A phenylalanine in a loop of the ClpS adapter protein from an unclassified Candidatus Pelagibacter offered an aromatic anchor for a nanobody, at a site otherwise rich in charged residues. All structures and binding effects reported here came from structure prediction, and none from a laboratory test.

Target sequence: MNNLLKLPKNIRKKKINAPKKIALYLLNDDFTSMDFVVKILIMYFNKHNHEAEKLMIKVHTYGKALCGIYSLDIGITKRNAVNKYSRDNSYPLKCISKKI

Starting nanobody sequence: QVQLQESGGGLVQAGGSLRLSCAASGITISGLRMAWYRQTPGKQRERIAIITSDGSTFYVDSVKGRFTISRDDAKNTMYLQMNSLIPEDTAVYYCNLILEDDLDFDEFWGRGTQVTVSS

Numbering ran sequentially along each chain, without an antibody scheme. Initially, binder residues R47, I50, F58 and V60 surrounded that phenylalanine, target F31. Binder D54, E100 and D102 formed salt bridges with target R87, K94 and R79, respectively, and CDR3 lay along the target strand from I96 to K99. Each step changed binder residues in the best design so far and was compared with it; changes were carried forward only where stated.

In step 1, with L to I at position 32, E to D at position 100 and D to E at position 106, the predicted hold on the target loosened. Positions 32 and 106 made no lasting contact in either form. The shorter D100 lay against target I96 instead of pairing with K94, and in the shifted pose binder D102 lost its salt bridge to target R79. These charge losses may have contributed.

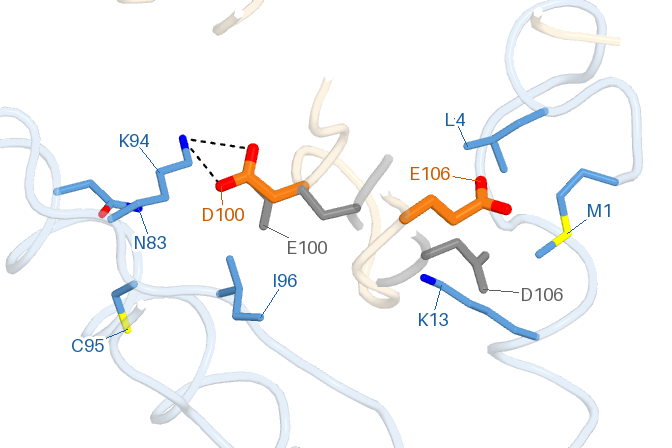
E to D at position 100 and D to E at position 106 near target K94 and I96, with old side chains gray, new ones orange and target residues blue. The close-ups each come from a single predicted structure, whose polar contacts are dashed; the text follows the consensus of the predictions, so the two can differ.

In step 2, T to D at position 28 and D to N at position 101 sharply reduced predicted binding. Binder T28 had only grazed target L5, while the backbone of D101 had hydrogen-bonded to target S97. The variant could not be placed reliably, and those modest contacts did not explain so large a loss.

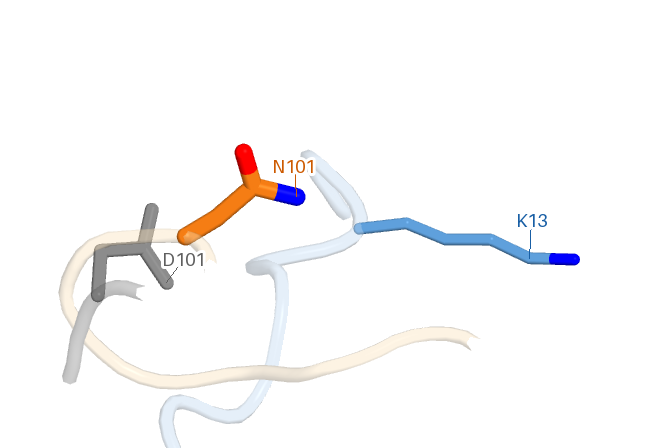
D to N at position 101, with target K13.

Swapped in at step 3, F to L at position 58 and D to Y at position 106 impaired modelled binding. The binder's F58 ring had spanned target F31, S90 and P92, whereas leucine reached only F31. The pose moved, and binder R47 lost its salt bridge to target D30. Y106 gained a contact with target L7, apparently too little to compensate.

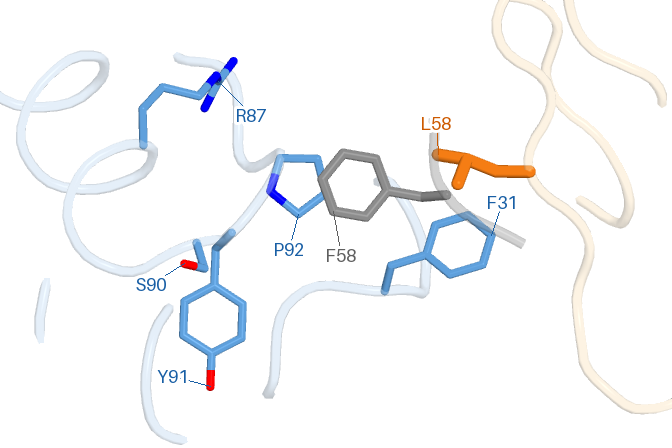
F to L at position 58, with target F31, S90 and P92.

Following T to N at position 52 and Y to L at position 59 in step 4, predicted affinity decreased. Binder T52 had brushed target R87 and P92, and Y59 had brushed target F31; neither replacement kept a contact. As the pose shifted, binder R47 lost its hydrogen bond to the target N28 backbone, suggesting that peripheral residues helped position the core.

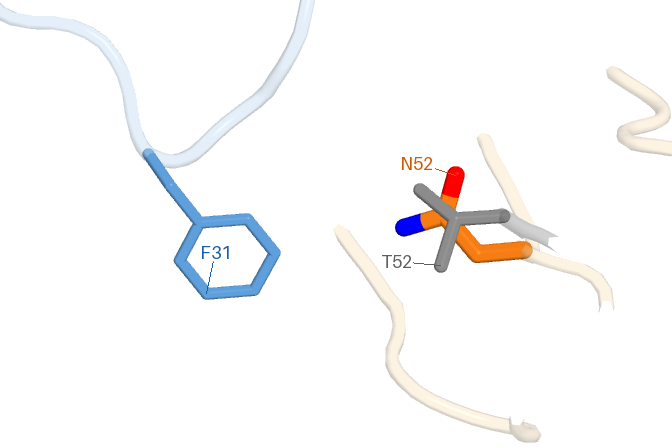
T to N at position 52 with target F31, the old binder overlaid on the new pose.

In step 5, with L to H at position 99, D to W at position 102 and L to E at position 103, the computed hold loosened greatly. No credible pose emerged. Binder L99 had been free of contacts, but D102 had paired with target R79 and L103 had rested on target P19. Added bulk and a charge in place of leucine may have disturbed the fit of CDR3.

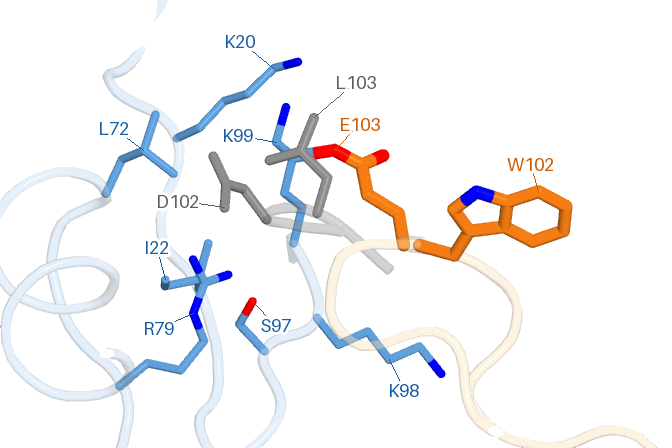
D to W at position 102 and L to E at position 103, with target L72, R79 and S97 to K99.

In step 6, S to R at position 56, L to D at position 99 and E to D at position 100 boosted predicted binding, and all three were carried forward. The long R56 side chain hydrogen-bonded to the target Y91 backbone, replacing serine's bond to target R87. D99 made no steady contact, and D100 kept the salt bridge to target K94, unlike in step 1. The pose shifted, bringing binder L103 against target L72 and I76. No single change could be credited.

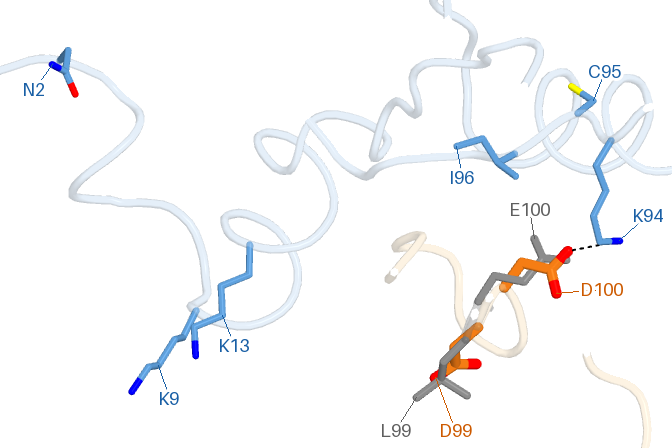
L to D at position 99 and E to D at position 100, with target K9, K13 and K94.

Introduced in step 7, R to I at position 33, R to S at position 56 and I to L at position 98 severely impaired modelled binding. Serine gave up the hydrogen bond to the target Y91 backbone and only skimmed S90, which suggested that arginine's reach mattered. Binder I33 added only faint contacts, and L98 lost a marginal one with target L27.

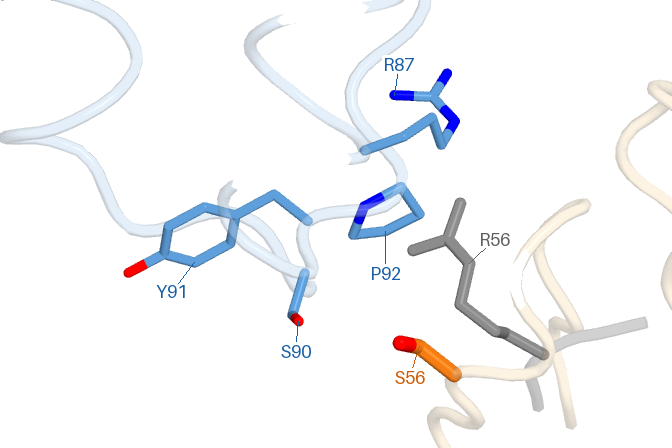
R to S at position 56, with target R87, S90, Y91 and P92.

Predicted affinity decreased in step 8, following L to E at position 103 and F to L at position 105. In a shifted pose, E103 formed salt bridges with target K64 and K98 but abandoned leucine's nonpolar contacts with L72 and I76. L105 still touched target L27 and I96 but lost the backbone pairing with S97. Surface salt bridges, which compete with water, were probably a poor exchange.

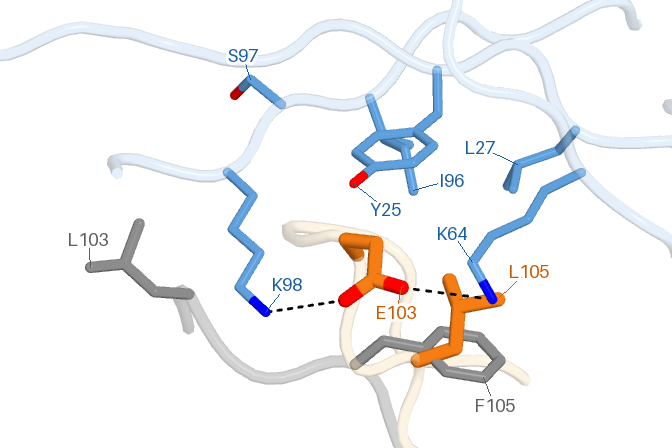
L to E at position 103 and F to L at position 105 with target L27, K64, I96 and K98, the old binder overlaid on the new pose.

In step 9, with I to V at position 50, Y to R at position 59 and D to S at position 104, the predicted hold loosened markedly. The smaller V50 kept target F31 but no longer reached D29, and R59 remained peripheral. S104 lost aspartate's hydrogen bond to the target K99 backbone. Binder L103 and F105 also lost their bonds to target S97, suggesting a weaker attachment to the strand.

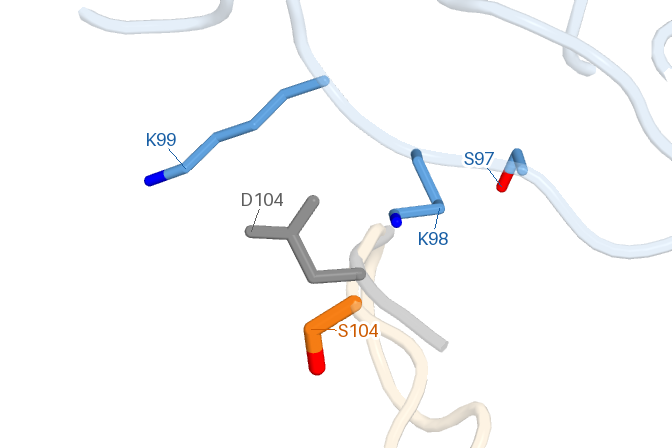
D to S at position 104, with target S97, K98 and K99.

In step 10, R to Y at position 33 and D to N at position 104 reduced computed binding. Y33 gained a contact with target K94, and N104 preserved aspartate's contacts with target K99, although binder I50 slipped off target D29. The contacts gave no clear explanation; removing a negative charge beside target lysines was one possibility.

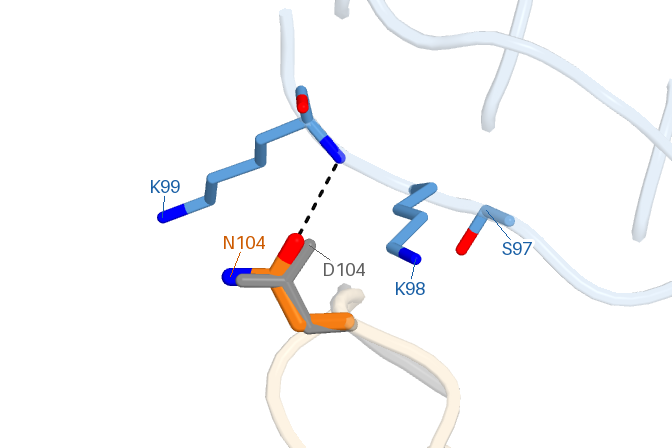
D to N at position 104, with target S97, K98 and K99.

Swapped in at step 11, R to H at position 33, F to L at position 58 and D to F at position 102 greatly impaired predicted binding. The complex could not be modelled with confidence. Binder R33 and D102 had been making little or no contact, whereas F58 had covered target F31 and P92. The variant combined the leucine of step 3 with an aromatic residue at 102, as in step 5, and either might have been responsible.

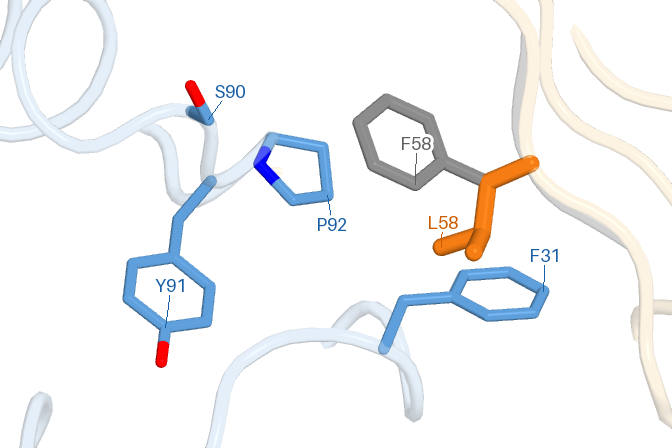
F to L at position 58 with target F31, S90, Y91 and P92, the variant overlaid on the earlier pose.

Following D to I at position 102 and F to W at position 105 in step 12, predicted affinity increased, and both changes were retained. Aspartate had only grazed target R79 and S97; I102 settled against the nonpolar target I76 and hydrogen-bonded to S97 through its backbone. The larger W105 ring left target L27 but covered K64, I96, S97 and K98, keeping the backbone pairing with S97. Binder residues 26 to 28 in CDR1 also engaged target K9 and N10. The broader interface plausibly explained the gain.

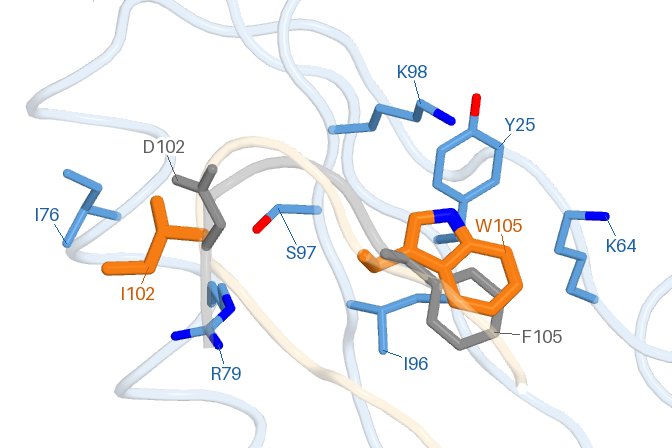
D to I at position 102 and F to W at position 105 with target K64, I76, I96, S97 and K98, the old binder overlaid on the new pose.

In step 13, with L to V at position 32, D to G at position 101 and D to K at position 106, the modelled hold loosened. The original residues had only lightly touched target N10, S97 and K9, respectively, yet CDR1 lost its contacts with K9 and N10. The effect may have been indirect, through loop shape or a lysine placed near target K9.

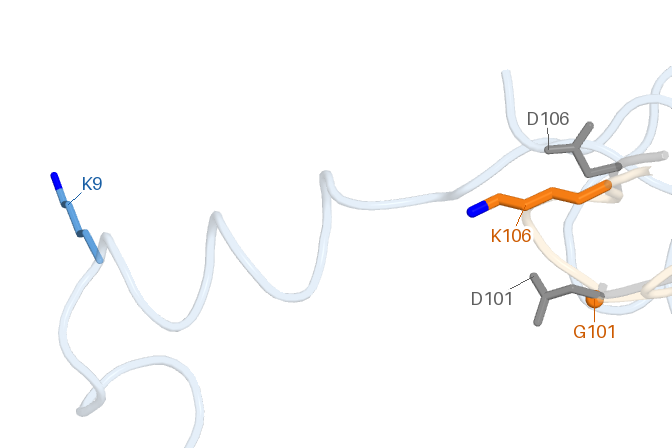
D to G at position 101 and D to K at position 106, with target K9.

In step 14, I to A at position 27, T to K at position 28 and F to G at position 58 drastically reduced predicted binding. No dependable pose was found. Binder I27 and T28 had held target N10, and glycine removed the ring that covered target F31 and P92, so two separate parts of the interface were probably weakened at once.

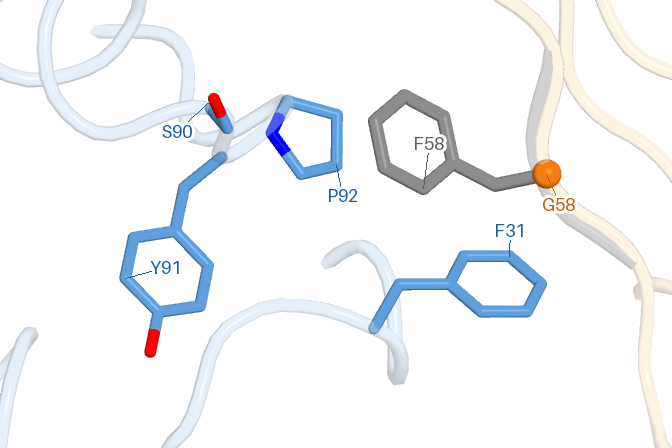
F to G at position 58 with target F31 and P92, the variant overlaid on the earlier pose.

Introduced in step 15, I to G at position 29, R to S at position 56 and W to F at position 105 strongly impaired computed binding. Position 29 touched nothing steadily in either form. S56 lost arginine's contacts with target R87 and Y91, while F105 kept target I96 and the S97 backbone pairing but lost K64 and K98. The pose shifted and CDR1 released target K9 and N10. This was consistent with a need for large side chains at 56 and 105.

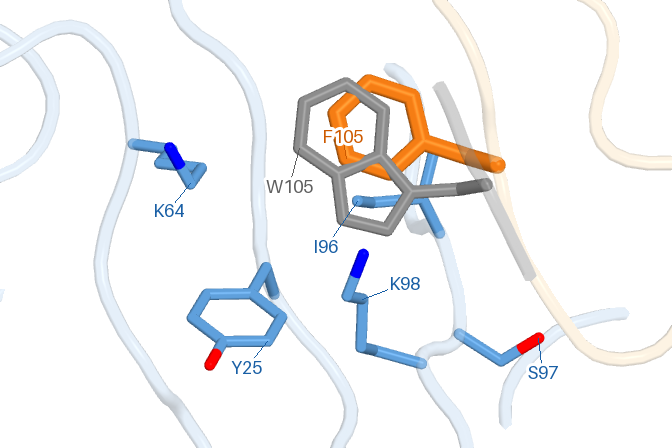
W to F at position 105, with target Y25, K64, I96, S97 and K98.

Predicted affinity fell steeply in step 16, following F to I at position 58 and L to F at position 103. The variant had no trustworthy pose. Binder F58 had lain over target F31 and P92, and L103 among target I16, P19 and K99. Both replacements were hydrophobic, so shape appeared to matter in at least one of these places.

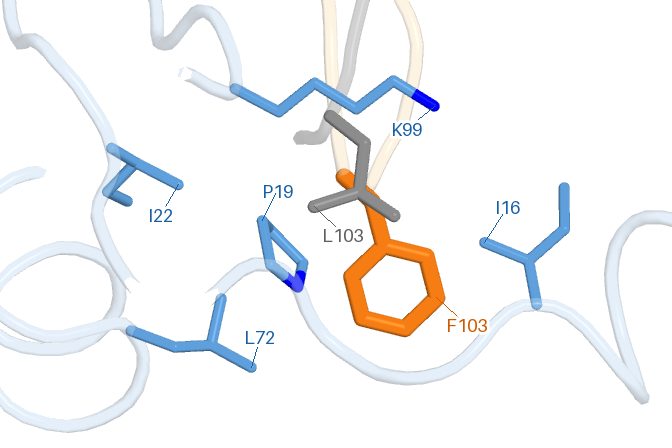
L to F at position 103, with target I16, P19, I22, L72 and K99.

In step 17, with G to Y at position 26, T to W at position 52 and L to K at position 103, the predicted hold loosened greatly. Again the placement was too uncertain to interpret. Binder G26 had paired with the target K9 backbone and T52 had touched target P92, where large rings may not have fitted. K103 also introduced a positive charge at a position that had adjoined target K99.

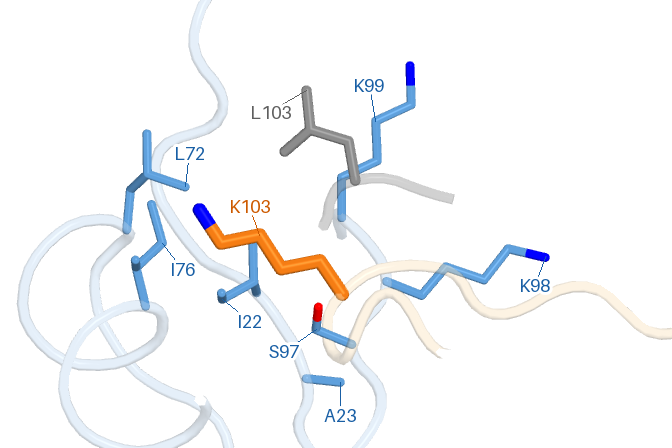
L to K at position 103 with target L72, I76, K98 and K99, the variant overlaid on the earlier pose.

In step 18, G to S at position 26 and L to V at position 32 reduced modelled binding. S26 lost the backbone pairing with target K9, and V32 lost a light contact with target N10. Binder I27 and T28 detached from N10, and binder D99 lost a salt bridge it had acquired with K9. Glycine's flexibility may have been needed, although V32 had also accompanied the CDR1 release in step 13.

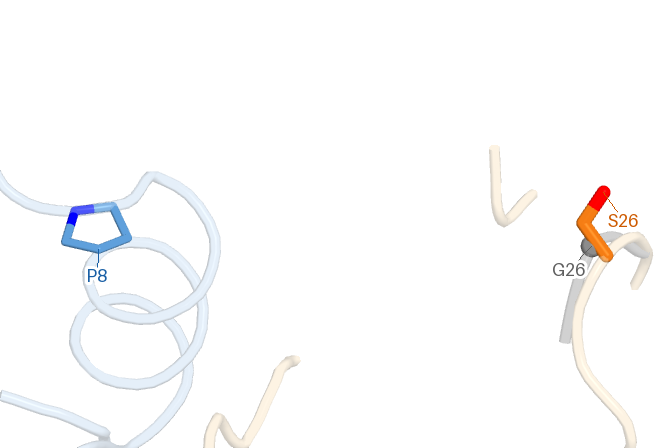
G to S at position 26, with target P8.

Swapped in at step 19, I to L at position 50, D to N at position 99 and D to E at position 104 impaired predicted binding. L50 kept target F31 but lost D29. Neutral N99 forfeited the salt bridge to target K9, and E104 lost the one to target K98 despite retaining its charge. CDR1 again let go of target K9 and N10. Conservative changes thus appeared enough to upset the geometry.

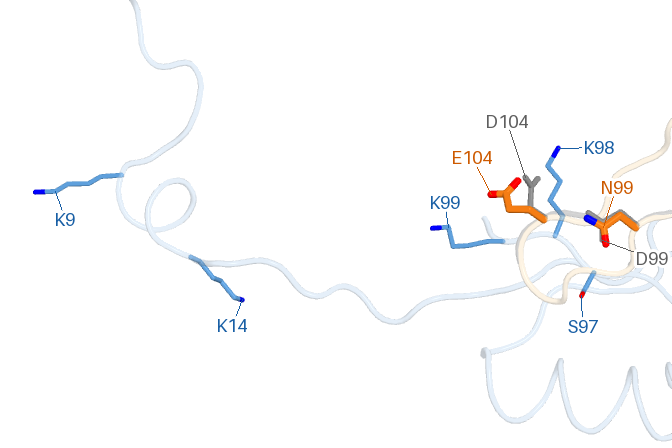
D to N at position 99 and D to E at position 104, with target K9, K98 and K99.

The best design overall came from step 12 and carried R56, D99, D100, I102 and W105 as its changed residues. It was predicted to bind far better than the starting nanobody, with a confidently modelled interface.

Final nanobody sequence: QVQLQESGGGLVQAGGSLRLSCAASGITISGLRMAWYRQTPGKQRERIAIITSDGRTFYVDSVKGRFTISRDDAKNTMYLQMNSLIPEDTAVYYCNLIDDDILDWDEFWGRGTQVTVSS

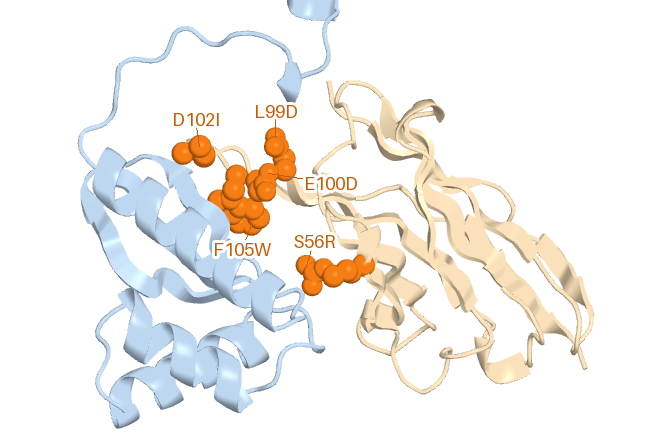
The final complex, with the target pale blue, the binder pale orange and side chains differing from the start as orange spheres.

Because changes were always made in groups, the preference at any single position remained an inference. Around target F31 and P92, the predictions favored an aromatic F58 on the binder, supported by I50, V60 and a small T52. Binder R47 complemented target D30 and the neighboring backbone, and a long hydrogen-bond donor, R56, reached the target Y91 backbone.

Along the target strand ending at K99, the predictions favored backbone hydrogen bonds from CDR3, with aliphatic I102 against target I76, L103 near target I16 and P19, and a broad W105 ring over target K64 and I96. Aspartates at binder positions 99, 100 and 104 matched target K9, K94 and K98, respectively. Binder G26, I27 and T28 added an easily lost contact with target K9 and N10.

The predictions disfavored designs that removed the ring at binder position 58, returned 56 to serine, shrank 105, placed aromatic residues at 102, or put charged or aromatic residues at 103. Designs that replaced I50, D104 or G26, or shortened L32, were also predicted to bind less well, even when the replacement was chemically similar.